Client: The target is a TonB C-terminal domain-containing protein from unclassified Puniceicoccaceae.

Target sequence: MSAAFGLGGFSTRPDAMAEMKEFFMVSELDEKPRMINFVRPEKPFLLRKDRVSGYTRVRFRVDENGDMLRIERFTETTHPILEDSVRAVFKRWKMTEPRKNGRPVKAIVELPIKF

Starting nanobody, numbered sequentially along the chain: QVQLVESGGGLVQAGDSLRLSCAASGRTFSTADYGWFRQALGKEREFVAVILSSRGATYYTDSVKGRFTISRDNAKNTVYLQMNSLKPEDTAVYYCARIYDDPVGNILSVDLYDYWGQGTQVTVSS

Predicted structure:
Amino acid sequence: MSAAFGLGGFSTRPDAMAEMKEFFMVSELDEKPRMINFVRPEKPFLLRKDRVSGYTRVRFRVDENGDMLRIERFTETTHPILEDSVRAVFKRWKMTEPRKNGRPVKAIVELPIKF
Amino acid sequence: QVQLVESGGGLVQAGDSLRLSCAASGRTFSTADYGWFRQALGKEREFVAVILSSRGATYYTDSVKGRFTISRDNAKNTVYLQMNSLKPEDTAVYYCARIYDDPVGNILSVDLYDYWGQGTQVTVSS
Repeated sequence: MSAAFGLGGFSTRPDAMAEMKEFFMVSELDEKPRMINFVRPEKPFLLRKDRVSGYTRVRFRVDENGDMLRIERFTETTHPILEDSVRAVFKRWKMTEPRKNGRPVKAIVELPIKF
Repeated sequence: QVQLVESGGGLVQAGDSLRLSCAASGRTFSTADYGWFRQALGKEREFVAVILSSRGATYYTDSVKGRFTISRDNAKNTVYLQMNSLKPEDTAVYYCARIYDDPVGNILSVDLYDYWGQGTQVTVSS
């Protein structure tokens, strides 16, 4: 029962692609989601002992309820160990519901985390 | 420079209503998030309510849900806290606060807010 009919109407129109979109970028949302539960990642000892600053930029997926789904990648990182600090607390974060045209949607969010 | 000035506090009886106002100065009122916090004598300042800038989504601490309503009037650069069915445990100094410069952090936490008013006293007698 594998009808491939409708591929043209499905994959060749930008509006049809947008209607099937599962995740939205922050720029497409009604407003930027905010953290409402944010466990701050711990500054690793290697940086604390030398009083070194750093940051990492994390790109992750959020569901319609504002719950964390998974990390896609770290797009910029000054010290690789910072990524582990983020992973350790990621699932404990929660955001406001991402919305598009007033409806909750899944979203891809990118945030800088400073240490 | 942003200034926040609260008004509307006072002494009321349990069960009464009261509306607090927070007049904000500055050109960026409509793009900022605003919160109300309160501090009872001998206690730490605690979150009460927040209203977001774009769609005006609101969040409340559990003890005030259904009784308090935060709102904003962009034409008057003013944030309101409508407090209904007041209880003696609502007695506190109420502070208006603003999140400045889109920081990453918990919008329900005192630490995220950089701009604060001087507060207005609300006293609810039994």

Consultant: All structures and binding outcomes here are computed predictions, not measurements.

Client: What happens with D33H in the binder's CDR1 and R55K in CDR2?

Consultant: The predicted effect is strongly negative. In the starting design, binder Asp33 and Arg55 form salt bridges with target Arg34 and Asp30, respectively. This candidate has no reliable binding pose. Histidine gives up a charge while lysine keeps one, but either could be responsible.

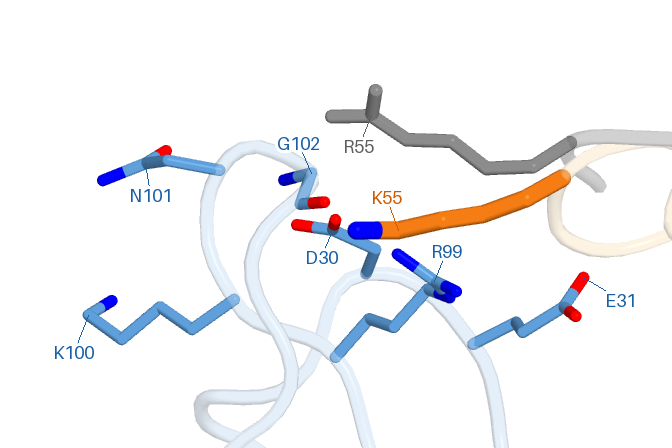
R55K overlaid on the earlier pose near target Asp30 and Glu31, with the old side chain gray, the new orange and target residues blue. Here and below, any dashes link polar atoms that lie close in one sampled model; the text counts only contacts that most of the models share.

Client: And D33Q with G105L in CDR3?

Consultant: It scores far below the current lead, still the starting design, and its placement is uncertain. Neutral glutamine cannot form the salt bridge to target Arg34, and leucine may crowd the spot where binder Gly105 grazes target Met35 and Phe38.

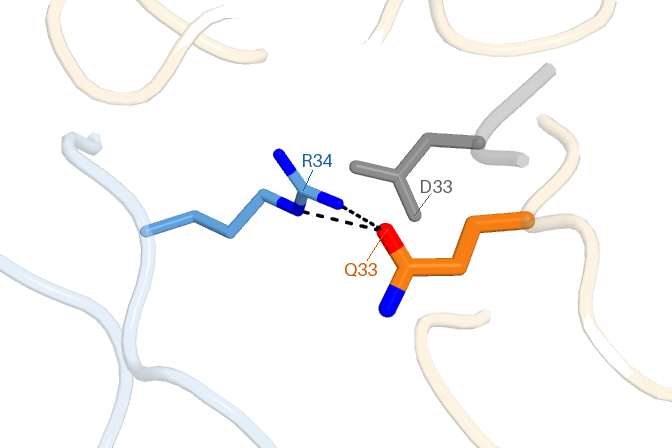
D33Q beside target Arg34.

Client: What about L52S in CDR2 with L108Y in CDR3?

Consultant: Predicted affinity decreases sharply. Binder Leu52 lightly contacts target Glu31, Arg34 and Thr96, while binder Leu108 rests on target Ile36. Both replacements add polarity, and no dependable complex emerges.

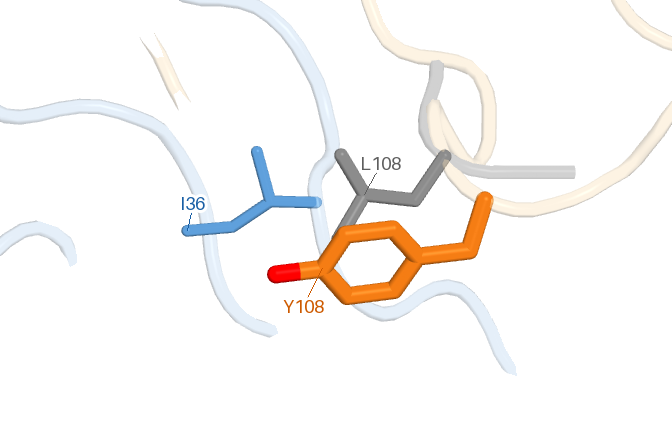
L108Y overlaid on the earlier pose beside target Ile36.

Client: How does R55L with N106Y in CDR3 fare?

Consultant: It is far inferior by the score, with no clear docking. Leucine lacks the charge that pairs with target Asp30, and tyrosine adds a bulky ring where binder Asn106 meets target Ile36.

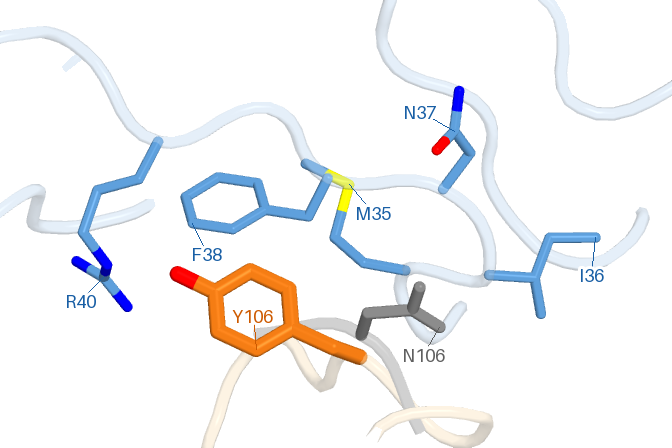
N106Y overlaid on the earlier pose near target Ile36 and Phe38.

Client: Suppose we combine N106I and L108F?

Consultant: That is predicted to impair binding severely. Both original side chains lie against target Ile36. Hydrophobic replacements might seem suitable there, yet the pose becomes unreliable, suggesting that shape matters too.

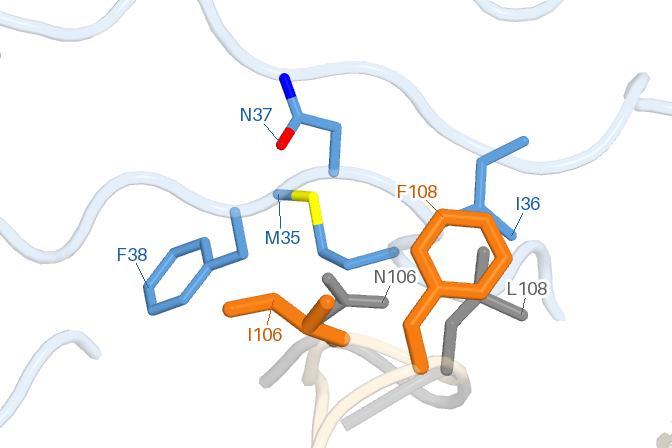
N106I and L108F overlaid on the earlier pose around target Ile36.

Client: What do D33S and R55Y do?

Consultant: The candidate scores far below the current lead and cannot be placed with confidence. The charges that pair with target Arg34 and Asp30 disappear together, so their contributions cannot be separated.

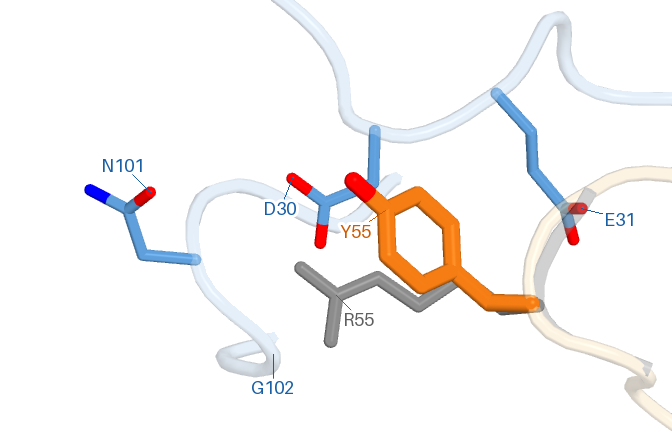
R55Y overlaid on the earlier pose near target Asp30 and Glu31.

Client: And V104I alone, in CDR3?

Consultant: Predicted affinity decreases greatly. Binder Val104 nestles against target Phe38, Leu111 and Pro112. Isoleucine adds just one methylene group but yields no trustworthy pose, so this hydrophobic site may have little spare room.

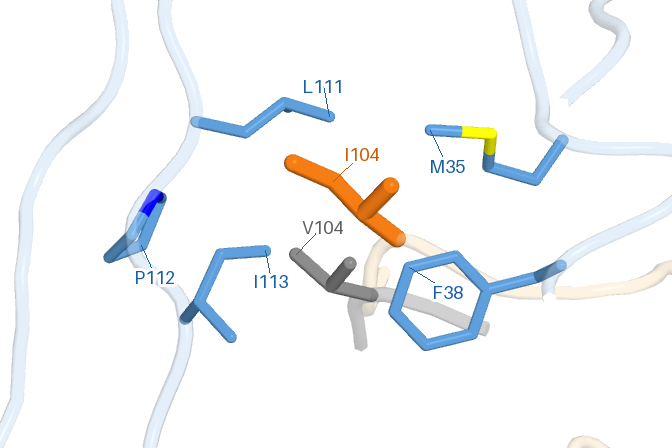
V104I overlaid on the earlier pose among target Phe38, Leu111 and Pro112.

Client: What about R55H with L108W?

Consultant: The predicted effect is strongly negative, leaving the new contacts unknown. Mostly neutral histidine is a weaker partner for target Asp30, and tryptophan may be too large beside target Ile36.

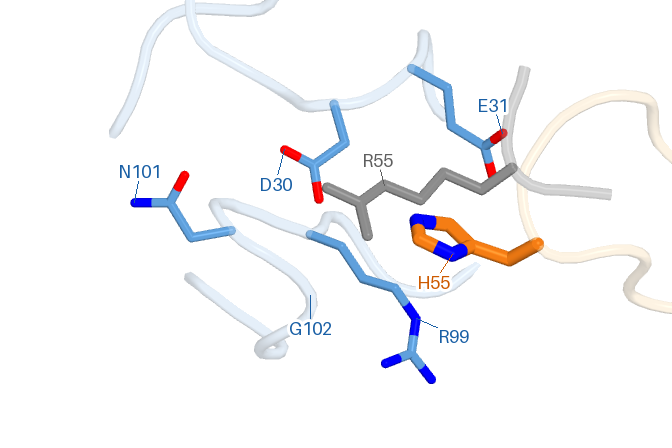
R55H near target Asp30 and Glu31.

Client: How does L108Y do by itself?

Consultant: It is far inferior by the score. This replacement alone is enough to unsettle the modelled complex, suggesting that target Ile36 suits a branched aliphatic partner better than a phenol ring.

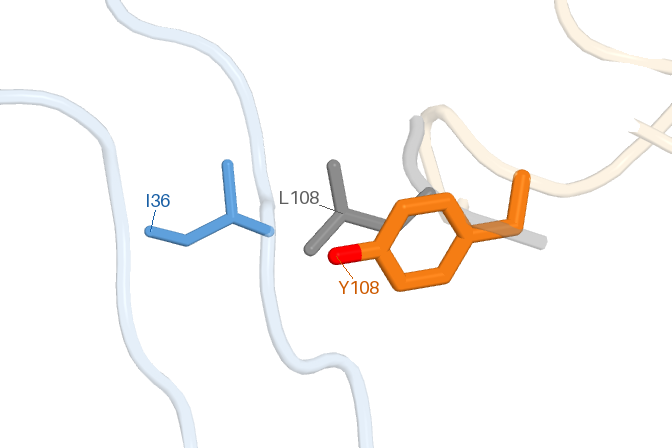
L108Y beside target Ile36.

Client: And Y59T in CDR2 with V104Y?

Consultant: They are predicted to impair binding greatly, with no convincing pose. Threonine removes the ring that rests on target Thr96, while tyrosine adds bulk beside target Phe38 and Leu111, where even isoleucine is disfavored.

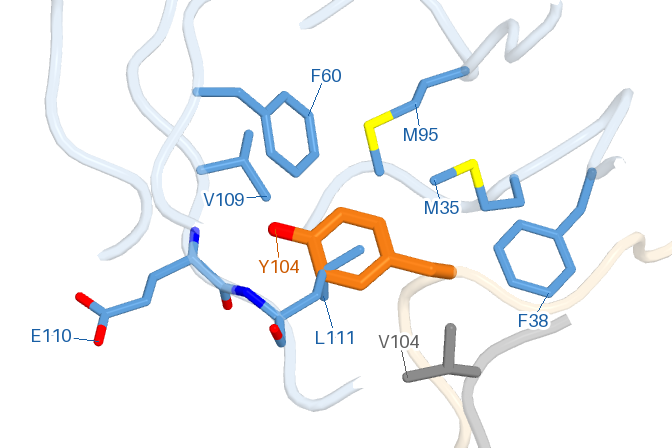
V104Y overlaid on the earlier pose near target Phe38 and Leu111.

Client: What happens with S54A in CDR2 plus G105A?

Consultant: The pair scores far below the current lead, and its docking is uncertain. Binder Ser54, which contacts target Glu31, loses its hydroxyl. Binder Gly105 gains a methyl group, which could crowd target Met35 and Phe38 or restrict the loop's backbone.

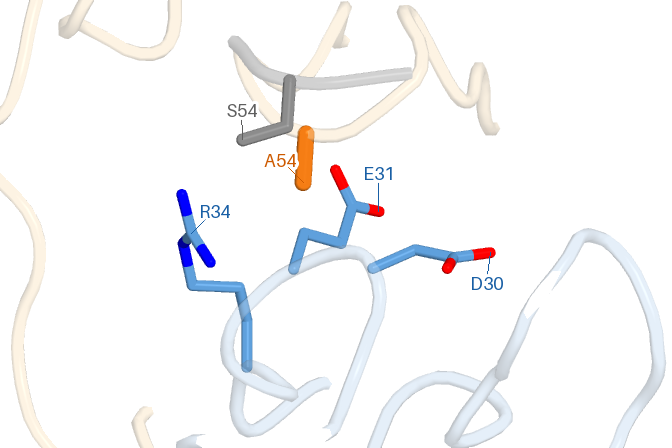
S54A overlaid on the earlier pose near target Asp30, Glu31 and Arg34.

Client: And N106L alone?

Consultant: Predicted affinity decreases steeply. Binder Asn106 lies against target Ile36, but similarly sized leucine gives no reliable pose. The amide may supply something that hydrophobic contact cannot.

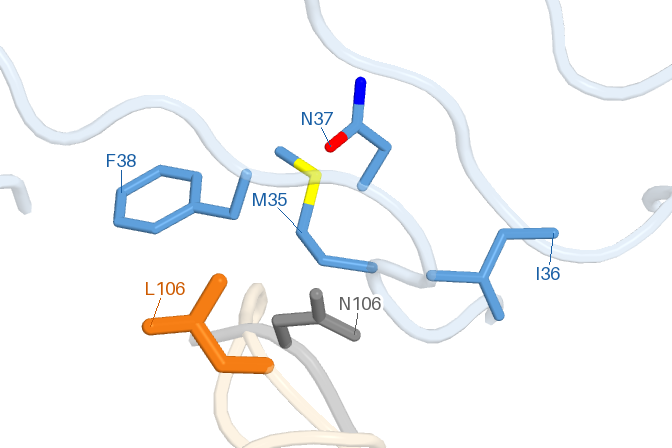
N106L overlaid on the earlier pose near target Ile36 and Asn37.

Client: And S54A alone?

Consultant: The predicted effect is positive, and this becomes the current lead. Alanine keeps serine's contact with target Glu31, and binder Leu52 now settles against that residue too. The hydroxyl appears dispensable, which points to G105A as the liability in the earlier pair.

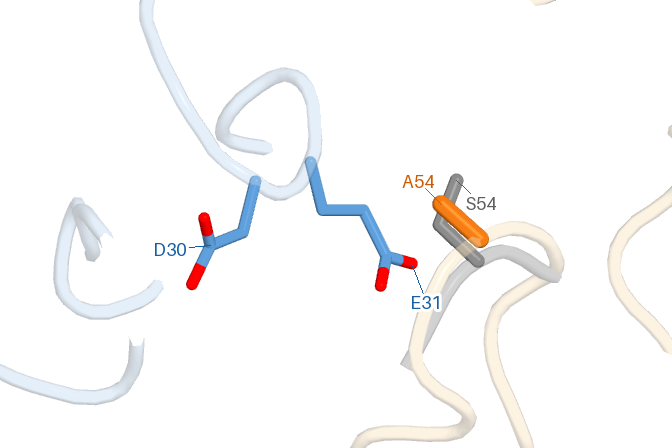
S54A beside target Asp30 and Glu31.

Client: What about adding R55G and A57N in CDR2?

Consultant: They are predicted to improve binding, and both carry forward. Glycine gives up the salt bridge to target Asp30 and only brushes Glu31. Where binder Ala57 hardly reaches target Glu31, asparagine hydrogen-bonds to it and to the target's Glu97 backbone, and contacts target Arg99.

Binder Tyr59 also gains contact with target Ile36 and a hydrogen bond to the Glu97 backbone, while binder Leu52 trades target Arg34 for Thr96. The new hydrogen bonds may outweigh the lost charge pair, though neither replacement is isolated.

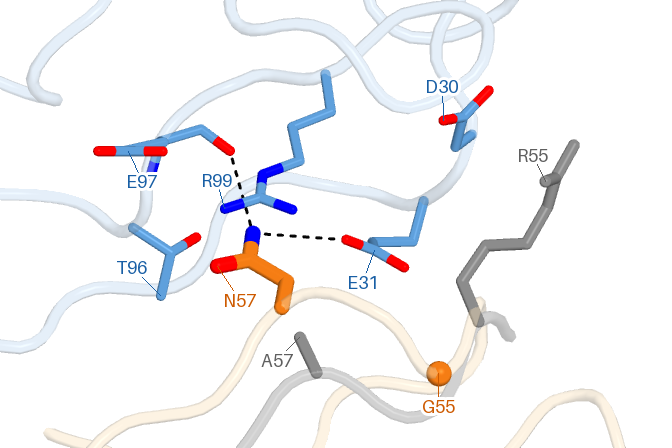
A57N and R55G near target Asp30, Glu31, Glu97 and Arg99.

Client: How does Y59V with I99L in CDR3 fare?

Consultant: It scores above the current lead and takes its place. Valine loses tyrosine's hydrogen bond to target Glu97 and only skims target Ile36 and Thr96. Binder Leu99 lies against target Arg34, whereas isoleucine has no steady contact.

Binder Leu52 regains target Arg34, binder Gly55 and Gly56 form backbone hydrogen bonds to target Glu31, and binder Asn57 loses target Arg99. A closer fit around the target's Arg34 and Glu31 may explain the gain, which belongs to the pair.

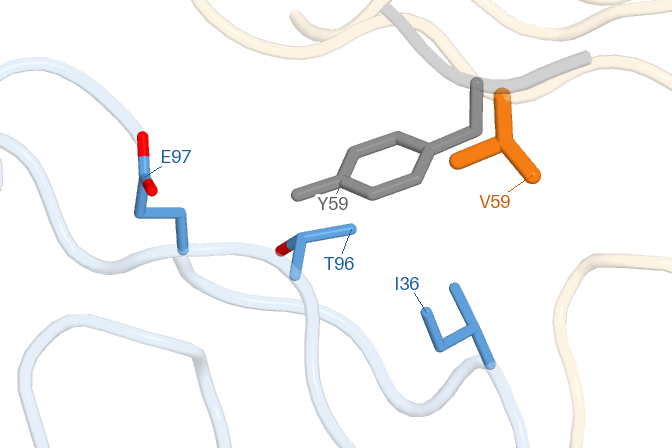
Y59V near target Ile36, Thr96 and Glu97.

Client: What do P103E and N106Q in CDR3 do?

Consultant: Predicted affinity decreases sharply. Binder Pro103 rests on target Arg34, whereas glutamate contacts target Pro112. Binder Asn106 touches target Ile36 and hydrogen-bonds to its backbone; the longer glutamine moves to target Asn37 and Phe38, bonding to the latter's backbone.

Binder Asp101 gains salt bridges to target Lys32 and Arg34, and binder Asn57 regains target Arg99, but binder residues 55 to 57 lose their backbone hydrogen bonds to target Glu31. The added charge pairs apparently do not compensate.

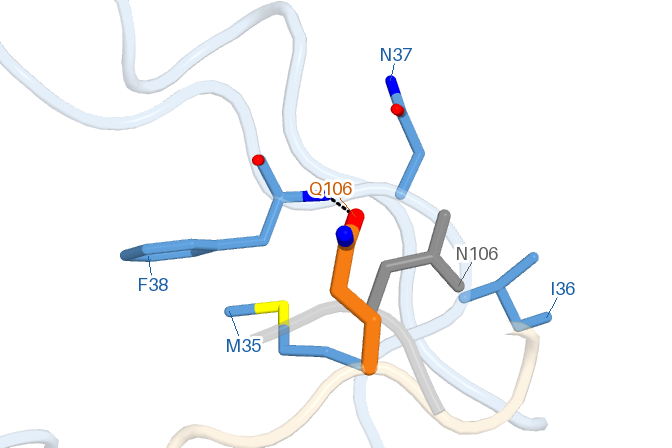
N106Q beside target Ile36, Asn37 and Phe38.

Client: And L52E with Y100G in CDR3?

Consultant: This candidate is far inferior by the score and lacks a credible pose. Binder Leu52 sits against target Glu31, Arg34 and Thr96, so glutamate may be repelled by the first. Binder Tyr100 only grazes target Arg34, but glycine could loosen the loop. Either might contribute.

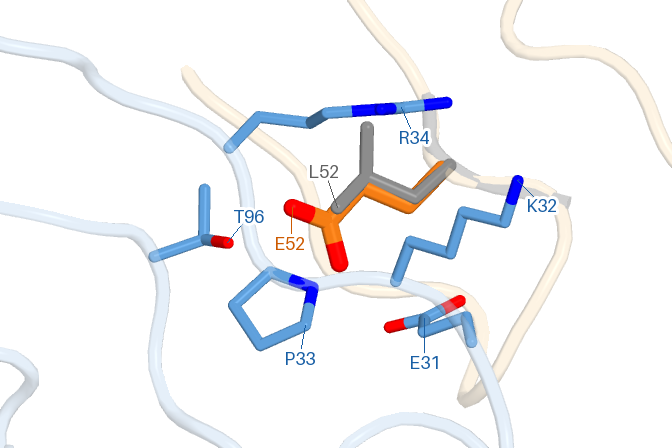
L52E overlaid on the earlier pose near target Glu31, Arg34 and Thr96.

Client: Which design is best overall?

Consultant: The one carrying S54A, R55G, A57N, Y59V and I99L. It scores far above the start and has a confidently predicted interface.

Its sequence: QVQLVESGGGLVQAGDSLRLSCAASGRTFSTADYGWFRQALGKEREFVAVILSAGGNTVYTDSVKGRFTISRDNAKNTVYLQMNSLKPEDTAVYYCARLYDDPVGNILSVDLYDYWGQGTQVTVSS

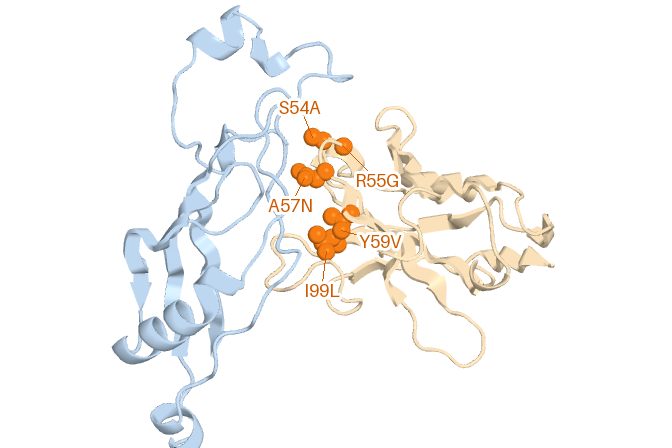
The whole final complex, with the target pale blue, the binder pale orange and side chains that differ from the start as orange spheres.

Client: What does this target want from a binder?

Consultant: The predictions favor a CDR2 that hydrogen-bonds to the target's loops. The binder's small Ala54, Gly55 and Gly56 offer their backbones to target Glu31, while its polar Asn57 links target Glu31 and Glu97. The binder's acidic Asp33 and Asp102 pair with target Arg34 and Lys32, and its nonpolar Leu52, Leu99 and Pro103 flank that arginine.

Further along CDR3, they favor aliphatic side chains: binder Val104 against target Phe38 and Leu111, and binder Ile107 and Leu108 against target Ile36. The binder's Ile107 backbone and short Asn106 amide hydrogen-bond to the target backbone at Met35 and Ile36, respectively.

Single replacements argue against isoleucine at binder position 104, leucine at 106 and tyrosine at 108, and comparison argues for keeping Gly105. Neutralizing Asp33 or making Leu52 polar also looks unfavorable, though that evidence comes only from paired replacements.